Q: What is the target, and where does the binder sit?

A: The target is ribulose-phosphate 3-epimerase from Chlamydia muridarum. The site is a patch of loops and helices mixing aromatic side chains with glutamates.

Q: Here is the target sequence: MKKQGVLIAPSIMGADLACLGDAARNIEESGANLIHIDVMDGHFVPNITFGPGIIAAINRSTDLFLEVHAMIYTPFEFVEAFVKAGADRIIVHFEAAENLKEILDYIRKCGVQAGIAFSPETSIEFISAFIPLCDVILLMSVQPGFCGQKFIPDTIEKIRFVRQAIQTLGKEGSCLIEVDGGIDEESARACREAGADILVAASYFFKKDSINMKEKVLLLQGEEHGAK

And here is the starting minibinder, of 85 residues: FAELQRKQRRLKRQAEKLEELMAEDALTNDEADKILKNLERQAAEVKERVRADGAPEADKRKLIRKINELQDRLARLRRELEARQ

This is the structural model for those sequences.
């Protein structure tokens, strides 16, 4: 893949939940690169969202790459269900499972990409042991579980740390850095400059204002808006 | 109070993961030290928050014992790390 600007992954949780098919099509038409789907079990975080049936419904509505962010305590039990529903990548939380290496390996054996996510308070230094097993490292820049939180600036230093670790292990191009939480024009710029590859946007992307979704994608990528 | 119990359980799991990775030689000494410092700091913070919480004293004592067990594990891991220098 040719290196260009960052990839934009709108979080469909920020859309009108009564109209997810339309939301998926609107995301595709915006020029965004993939759809981020938050799955929450009410135990890992105090919220319940989307199961495999909703993933399947989104999959029927778009050809975009589907990324499942599994904020659940028993991710191993659901890997096959997510894959069958159409997930192209499954991200599990470092904090949620005991047998992470086995789970990451199994996800890849199912033929989809594997990722690991870190909550803000968790030591990023754990990551070096997992980079060879992952296609994506997801850094949470807010506490997981709810929209509308402000970007945590400490995330910028974590991006730089993970970029350096990827380089040291010779994994540039095969392991990507993703950031989720509080993404707007300012935080997107900071993340891009620090070396992030994928930015997850929710409320910024879906809020109604004078800037349309296509323009928002370009702005988050650091490109001149005004192209249709 | 339930948030503090959750935090204690998460820190316990992270300490167990750290111990596992150290036994596998999957971390540099610097990485292990930074993880350990973070866990030590968070365990102390949770302990202070439990002491200030309005929960029943029996519940607080039970959680404090779990945090003390966590801190004992971290102290053992700290000694192991220092012995590798």
């Amino acid at each position: 893949m040719k290196k260009q600007g960052v990839l934009i992954a709108p979080s469909i949780m920020g859309a009108d939940l009564a109209c997810l098919g339309d939301a998926a099509r609107n995301i595709e038409e915006s020029g965004a690169n993939l759809i981020h789907i938050d799955v929450m079990d009410g135990h890992f975080v105090p919220n319940i969202t989307f199961g495999p049936g909703i993933i399947a419904a989104i999959n029927r509505s778009t050809d975009l790459f589907l990324e499942v962010h599994a904020m659940i305590y028993t991710p191993f039990e659901f890997v096959e269900a997510f894959v069958k529903a159409g997930a192209d990548r499954i991200i599990v939380h470092f904090e949620a499972a005991e047998n992470l290496k086995e789970i990451l390996d199994y996800i890849r054996k199912c033929g989809v990409q594997a990722g690991i996510a870190f909550s803000p308070e968790t030591s990023i230094e754990f990551i070096s042991a997992f980079i060879p097993l992952c296609d994506v490292i997801l850094l949470m820049s807010v506490q997981p579980g709810f929209c509308g939180q402000k970007f945590i600036p400490d995330t910028i230093e974590k991006i730089r740390f993970v970029r350096q670790a990827i380089q040291t292990l010779g994994k540039e191009g095969s392991c990507l850095i993703e950031v989720d939480g509080g993404i707007d024009e300012e935080s997107a710029r900071a993340c891009r400059e620090a070396g992030a590859d994928i930015l997850v946007a929710a409320s910024y992307f879906f809020k109604k204002d004078s800037i349309n979704m296509k323009e928002k994608v370009l702005l988050l990528q650091g490109e001149e808006h005004g192209a249709k | 109070f339930a948030e503090l119990q959750r935090k204690q359980r998460r820190l316990k799991r992270q300490a167990e993961k750290l111990e596992e990775l150290m036994a596998e030689d999957a971390l540099t000494n610097d990485e292990a030290d930074k993880i350990l410092k973070n866990l030590e700091r968070q365990a102390a913070e949770v302990k202070e928050r439990v002491r200030a919480d309005g929960a029943p004293e029996a519940d607080k004592r039970k959680l404090i014992r779990k945090i003390n067990e966590l801190q004992d594990r971290l102290a053992r891991l700290r000694r192991e790390l220092e012995a590798r220098q």

What evidence is there, and how do the two meet?

A: Every structure and outcome here is a computed prediction, not a measurement. On binder helix 1, Gln14, Lys17, Leu18 and Leu21 surround target Phe126, while helix 2 runs along target Glu121, Ser123 and Glu125. Each round edits the parent sequence, meaning the best design so far. Residues are the binder's unless I assign them to the target.

Q: How do p.Leu21Ile and p.Lys34Asn rate for binding?

A: Harmful, the prediction says, so neither is kept. Ile21 retains leucine's contacts with target Phe126 and Ala129 and adds target Phe130. Asn34 still lies against target Glu125, but without lysine's complementary charge. Lys17 also leaves target Phe126. Either the lost charge or the altered packing could be responsible.

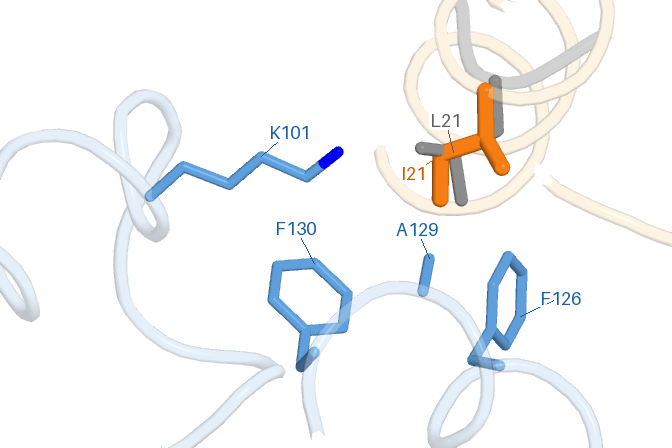
The p.Leu21Ile edit, with the old side chain gray, the new one orange, and target Lys101, Phe126, Ala129 and Phe130 blue. Only one of the repeated predictions is pictured each time, with dashes for its possible hydrogen bonds; a bond that most other predictions lack is treated as absent in the text.

Q: Should p.Arg10Leu with p.Arg13Asn be considered a gain-of-binding variant?

A: Yes, it is predicted to gain binding, and it becomes the parent sequence. Arg10 touched target Phe44, hydrogen-bonded to its backbone and formed a salt bridge with target Glu121. Leu10 simply rests against that glutamate, and position 13 only grazes the target before and after. However, Arg6 takes over the salt bridge, and Gln14 bonds to the target backbone at Glu121 and Ser123, which may explain the gain.

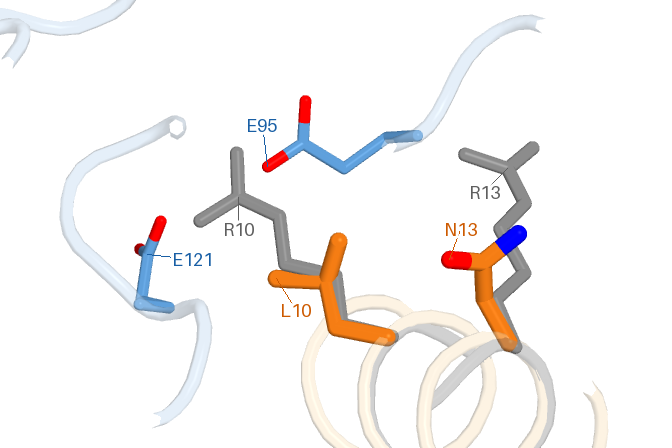
The p.Arg10Leu and p.Arg13Asn edits near target Glu95 and Glu121, with the old binder overlaid on the new pose.

Q: Is p.Asn13Tyr with p.Glu20His a gain or a loss?

A: A large predicted loss. In the parent sequence, Asn13 brushes target Glu95 and Glu20 bonds to the backbone of target Asn99. The variant cannot be placed reliably, so its contacts offer no explanation.

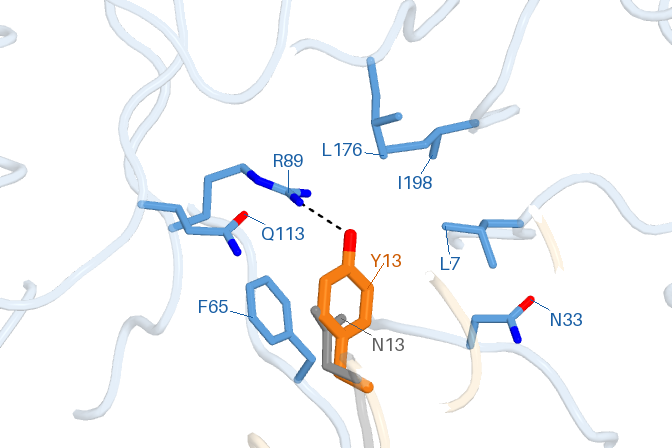
The p.Asn13Tyr edit, with the old binder overlaid on the new pose and target residues including Phe65, Arg89 and Gln113.

Q: Are p.Leu10Tyr, p.Asn13His, p.Lys17Val and p.Leu18Lys together deleterious to binding?

A: Yes, severely so in the prediction, and no dependable pose emerges. Lys17 had bonded to the target backbone at Phe94 and Ala97, and Leu18 had leaned on target Phe126. Valine cannot make such side-chain bonds, and lysine at 18 brings charge to a greasy contact. Both are plausible causes, but neither is isolated.

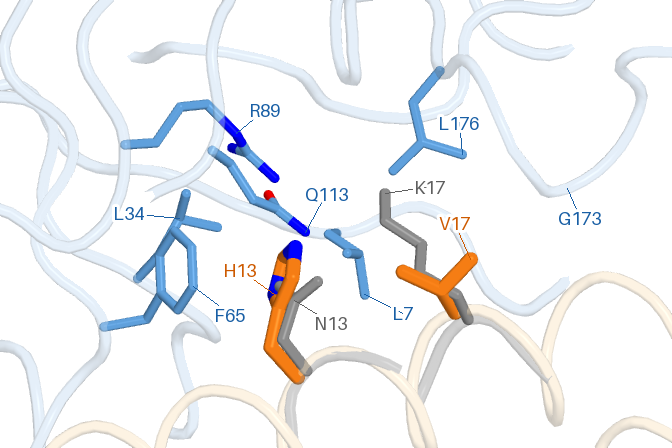
The p.Lys17Val and p.Asn13His edits, with the old binder overlaid on the new pose and target residues including Leu7, Phe65 and Arg89.

Q: How would you rate p.Lys17Asn with p.Glu31Asn?

A: Probably harmful, though the prediction leaves some doubt, and the parent sequence stays. Asn17 preserves the backbone bonds but no longer reaches target Phe126. Asn31 settles against target Glu125, which Glu31 only skimmed. The binder shifts toward target His43, Pro46 and Tyr73, giving up the Arg6 salt bridge and Gln14's backbone bonds, perhaps a poor exchange.

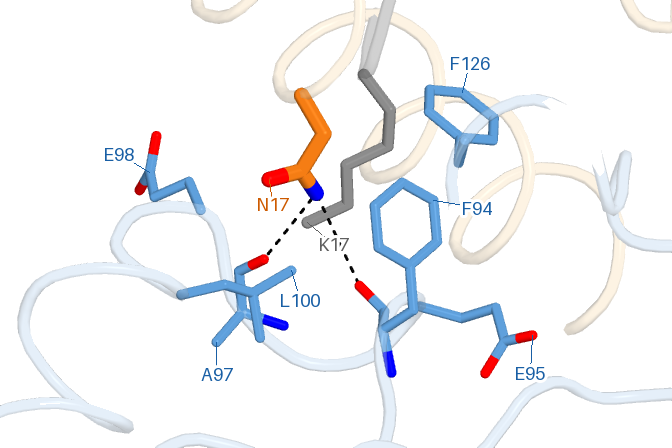
The p.Lys17Asn edit among target Phe94, Ala97, Glu98, Leu100 and Phe126.

Q: Does combining p.Arg9His, p.Asn13Ile, p.Lys17His and p.Glu48Ala gain binding?

A: No, predicted binding is about the same, so the set is not kept. His9 finds target Tyr73, where arginine had no lasting contact, and Ile13 sits against target Glu95. His17 retains the backbone bonds while trading target Phe126 for target Glu98 and Leu100. Position 48 stays out of contact. Losing the Arg6 salt bridge and Gln14's backbone bonds may cancel the added packing.

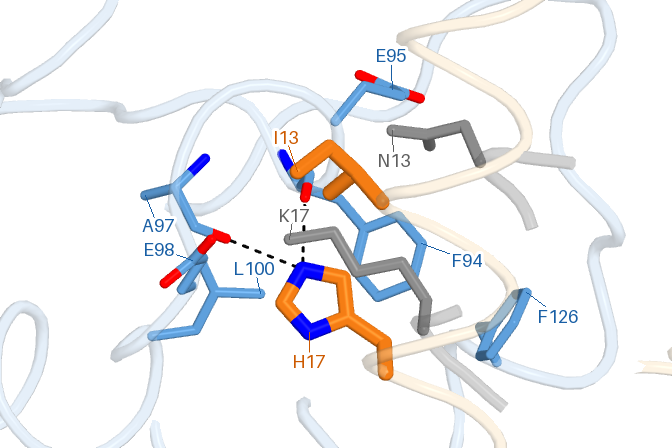
The p.Lys17His and p.Asn13Ile edits with target Phe94, Glu95, Ala97, Glu98, Leu100 and Phe126.

Q: In your view, is p.Ile35Trp a gain or a loss?

A: Seemingly a heavy loss, as modelled. Ile35, on helix 2, fits against target Glu125 and Phe126. The much larger tryptophan may not fit that space, although there is no trustworthy pose to confirm a clash.

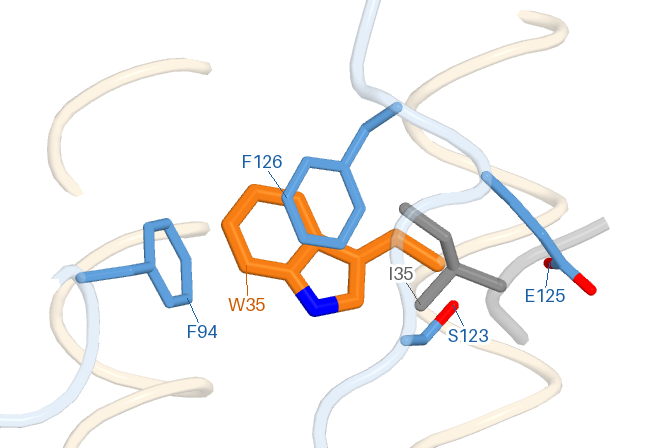
The p.Ile35Trp edit with target Phe94, Ser123, Glu125 and Phe126.

Q: Is the set p.Arg6Asn, p.Leu10Asn, p.Leu27Trp and p.Lys34Arg deleterious?

A: No, it is predicted to be neutral, and the parent sequence stands. In a shifted pose, positions 6 and 10 leave target Glu121: Asn6 bonds to the backbone of target His43, and Asn10 to target Tyr73. In the binder's loop, Trp27 covers target Glu125, Phe126 and Ala129, where leucine made little contact. Arg34 adds a salt bridge to target Glu125. These additions seem to be offset by losses, including Gln14's backbone bonds.

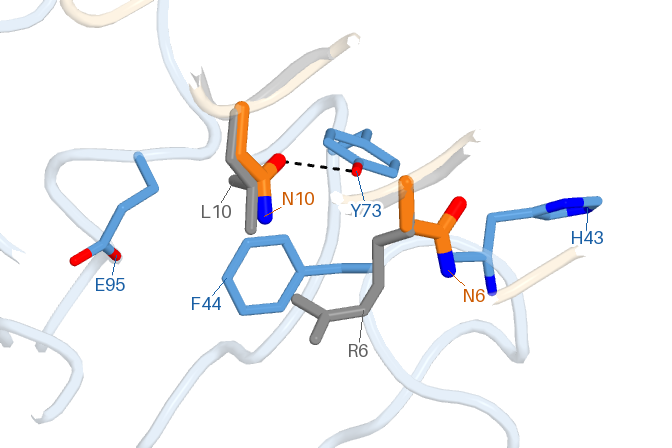
The p.Arg6Asn and p.Leu10Asn edits near target His43, Phe44, Tyr73 and Glu95, with the old binder overlaid on the new pose.

Q: How does p.Asn13Ile rate alone?

A: Beneficial in the prediction, and it joins the parent sequence. Asparagine hardly reached target Glu95, whereas isoleucine nestles against it. Glutamate has nonpolar carbons beneath its charged tip, which may suit this hydrophobic neighbour. Leu10 also meets target Glu95, and Gln14 gains a bond to target Ser123 while losing its bond to the backbone of target Glu121.

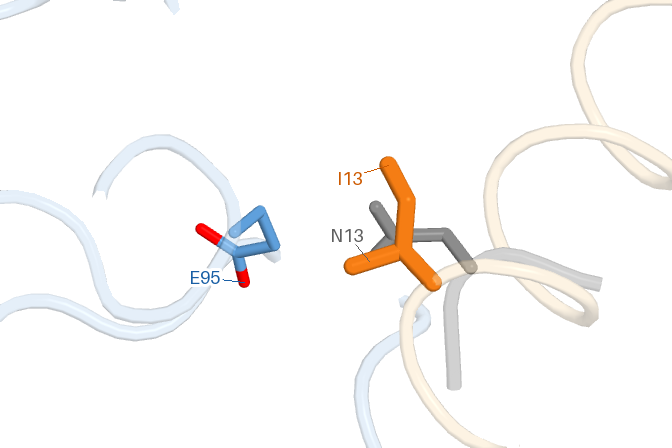
The p.Asn13Ile edit beside target Glu95.

Q: Should p.Arg9His with p.Lys17His count as a gain of binding?

A: No, the pair is expected to lose binding. His9 again picks up target Tyr73, and His17 leaves target Phe126 while meeting target Glu98. Arg6 and Lys7 both lose salt bridges to target Glu121, and Glu16 approaches the like-charged target Glu98. Poorer charge pairing may outweigh the new contacts.

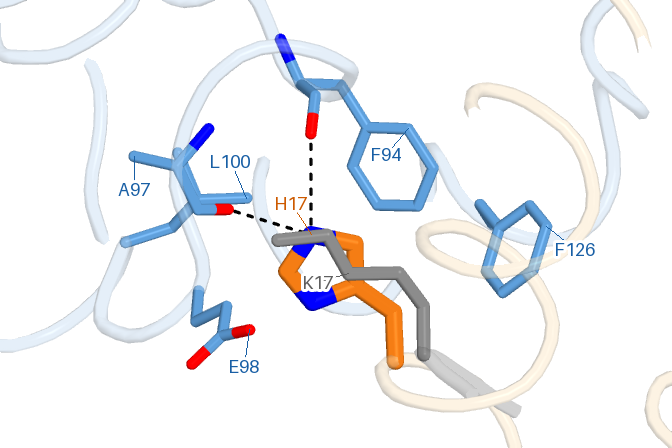
The p.Lys17His edit with target Phe94, Ala97, Glu98, Leu100 and Phe126.

Q: Do p.Lys7Tyr, p.Gln14Asn, p.Glu31Tyr and p.Gln42Trp amount to a gain or a loss?

A: A loss, by the computation. Tyr7 and Trp42 lie against target Glu121, and Tyr31 against target Glu125, Ser128 and Phe161. Gone are Lys7's salt bridge and Glu31's hydrogen bond to target Ser128, and the shorter Asn14 drops glutamine's bonds to target Ser123. Aromatic bulk apparently fails to repay those polar interactions, though no single edit can be blamed.

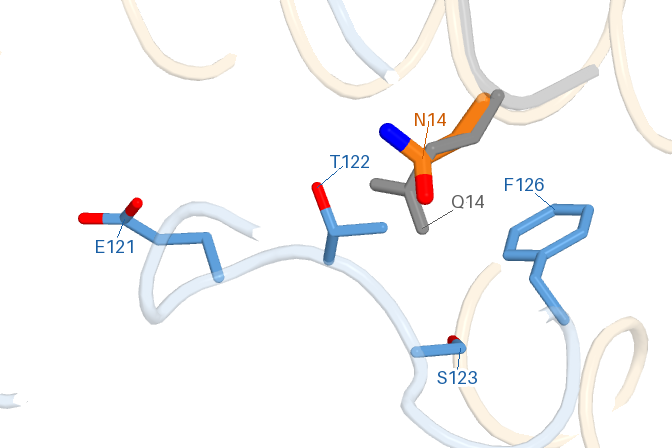
The p.Gln14Asn edit with target Glu121, Thr122, Ser123 and Phe126.

Q: Is p.Glu16Ile deleterious to binding?

A: Yes, it is predicted to be strongly deleterious. Neither side chain at this helix 1 position touches the target steadily, so direct contacts do not explain it. Arg6 and Leu10 both lose their hold on target Glu121, suggesting an indirect effect.

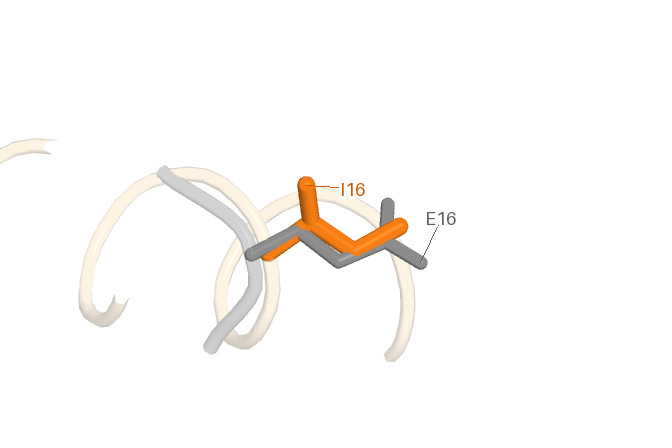
The p.Glu16Ile edit, with no target residue near enough to draw.

Q: How would you rate p.Gln14Val, p.Leu27Val, p.Glu31Leu and p.Asn38Gln together?

A: Very harmful, according to the prediction, with no reliable placement on the target. Gln14, Glu31 and Asn38 had hydrogen-bonded to the target's Ser123, Ser128 and Glu125 respectively, while Leu27 was peripheral. Valine and leucine cannot replace such bonds, and Gln38 has a different reach, but the cause remains uncertain.

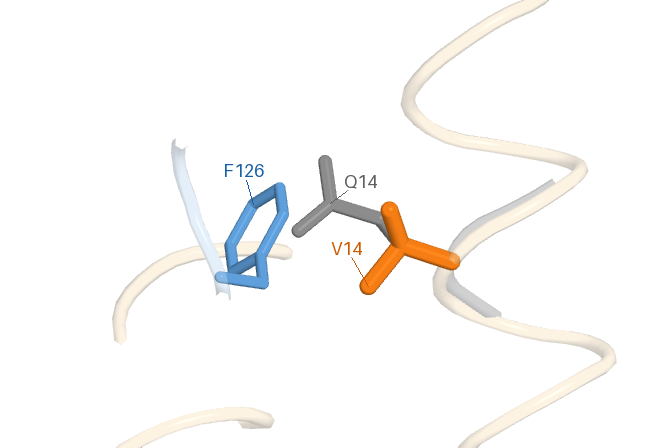
The p.Gln14Val edit and target Phe126, with the old binder overlaid on the new pose.

Q: Is p.Lys17His by itself a gain-of-binding variant?

A: No, modelled binding falls. Like lysine, histidine touches target Phe94, Leu100 and Phe126, but its backbone bond goes to target Phe94 instead of target Ala97. Lys7 loses its salt bridge and Leu10 leaves target Glu95, so the cost may arise further along the helix.

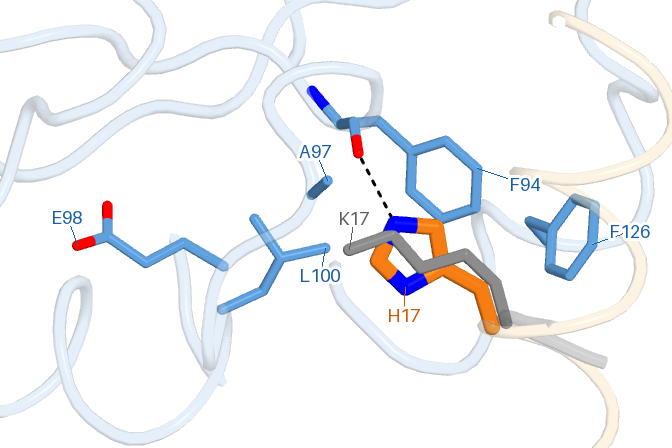
The p.Lys17His edit among target Phe94, Ala97, Glu98, Leu100 and Phe126.

Q: Would you call p.Gln14Ser a gain or a loss?

A: A large computed loss. Glutamine spans target Thr122 and Phe126 and bonds to both the backbone and side chain of target Ser123. Serine keeps only target Phe126, and new contacts from Arg6 and Arg9 do not make up for it. Asparagine lost the same bonds, so length seems to matter here as well as polarity.

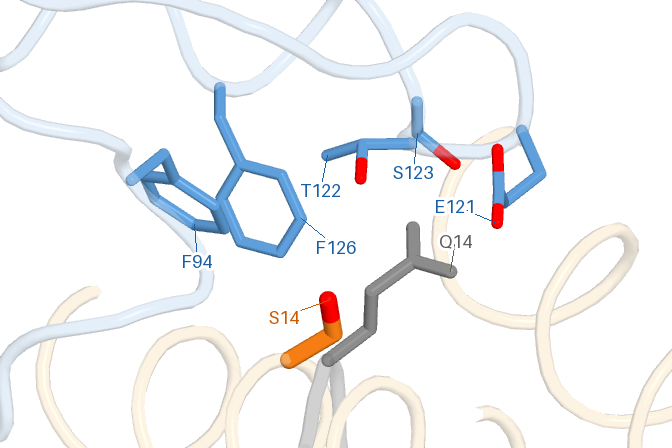
The p.Gln14Ser edit with target Phe94, Glu121, Thr122, Ser123 and Phe126.

Q: Are p.Arg9His, p.Leu10Ser, p.Lys17His and p.Lys62Glu jointly deleterious?

A: No, they are predicted to be highly advantageous, and all enter the parent sequence. His9 gains target Tyr73. His17 bonds to the target backbone at Phe94 and Ala97 and lies among target Phe94, Glu98 and Leu100. Ser10 merely brushes target Glu95, giving up leucine's packing, and position 62, on helix 3, has no steady contact either way. Ile13 adds target Glu98, Gln14 adds target Phe94, and Arg6 trades its salt bridge for target Pro46.

The histidine pair alone was unfavorable, so the difference lies with Ser10, Glu62 or both. A smaller residue at 10 might let the helix settle better, but this round cannot separate the two.

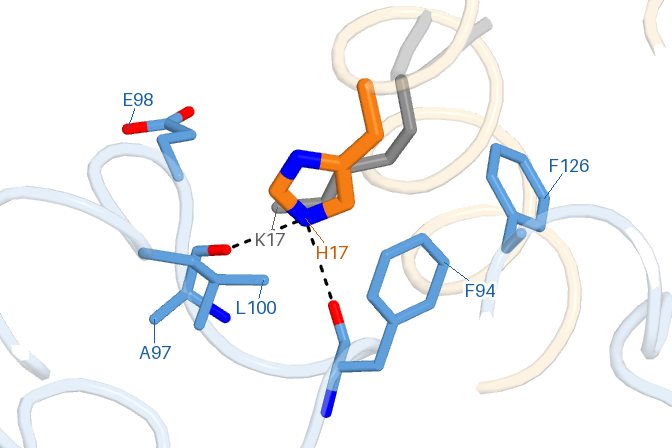
The p.Lys17His edit beside target Phe94, Ala97, Glu98, Leu100 and Phe126.

Q: How does p.His9Arg rate?

A: Neutral, as predicted, so His9 stays. Both side chains rest on target Tyr73, and extra contacts from Arg6 and Ile13 bring no clear benefit. Histidine at 9 therefore seems unnecessary for the preceding gain.

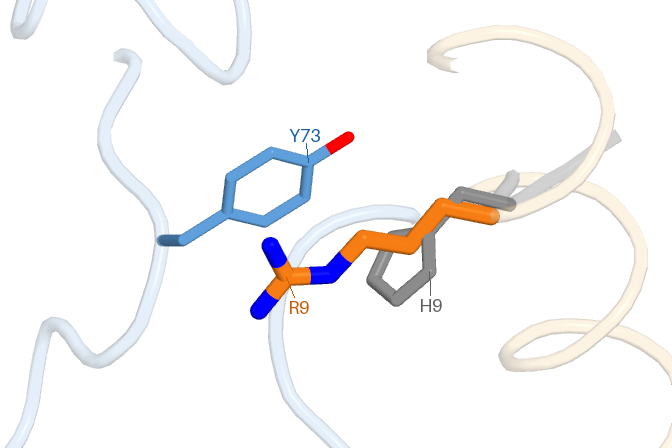
The p.His9Arg edit beside target Tyr73.

Q: Which design is best overall?

A: The one carrying p.Arg9His, p.Arg10Ser, p.Arg13Ile, p.Lys17His and p.Lys62Glu relative to the start. Its interface is confidently modelled, and its predicted binding is far better than the starting design's.

Its sequence is: FAELQRKQHSLKIQAEHLEELMAEDALTNDEADKILKNLERQAAEVKERVRADGAPEADKRELIRKINELQDRLARLRRELEARQ

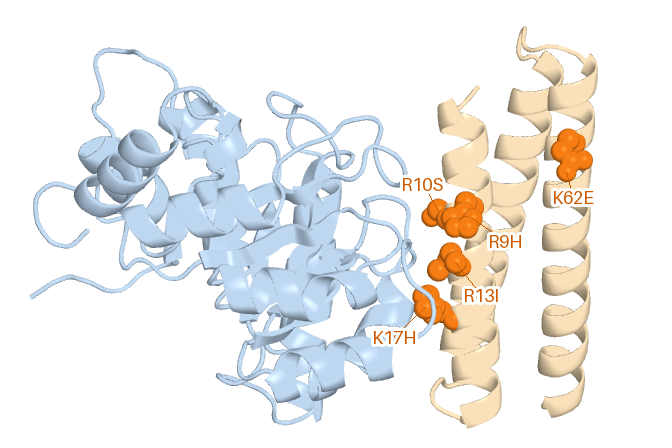
The whole final complex, with the target pale blue, the binder pale orange and side chains differing from the start as orange spheres.

Q: What does this target want from a binder?

A: The predictions favor aliphatic side chains around target Phe126, supplied by Leu18, Leu21 and Ile35. They favor a long glutamine at 14, reaching target Phe94, Thr122 and Phe126, and isoleucine at 13 against target Glu95. Position 17 suits a hydrogen-bond donor for the target backbone at Phe94 and Ala97, though histidine comes out ahead only alongside Ser10 and Glu62. In that setting, position 9 accepts histidine or arginine. Around this core, Lys7 pairs with target Glu121 and Glu24 with target Lys101.

They disfavor tryptophan at 35, shortening Gln14, and isoleucine in place of Glu16. Sets that exchange several polar contacts for hydrophobic ones also fare poorly. Above all, they favor judging edits in combination, since a side chain that costs something alone can belong to the best design.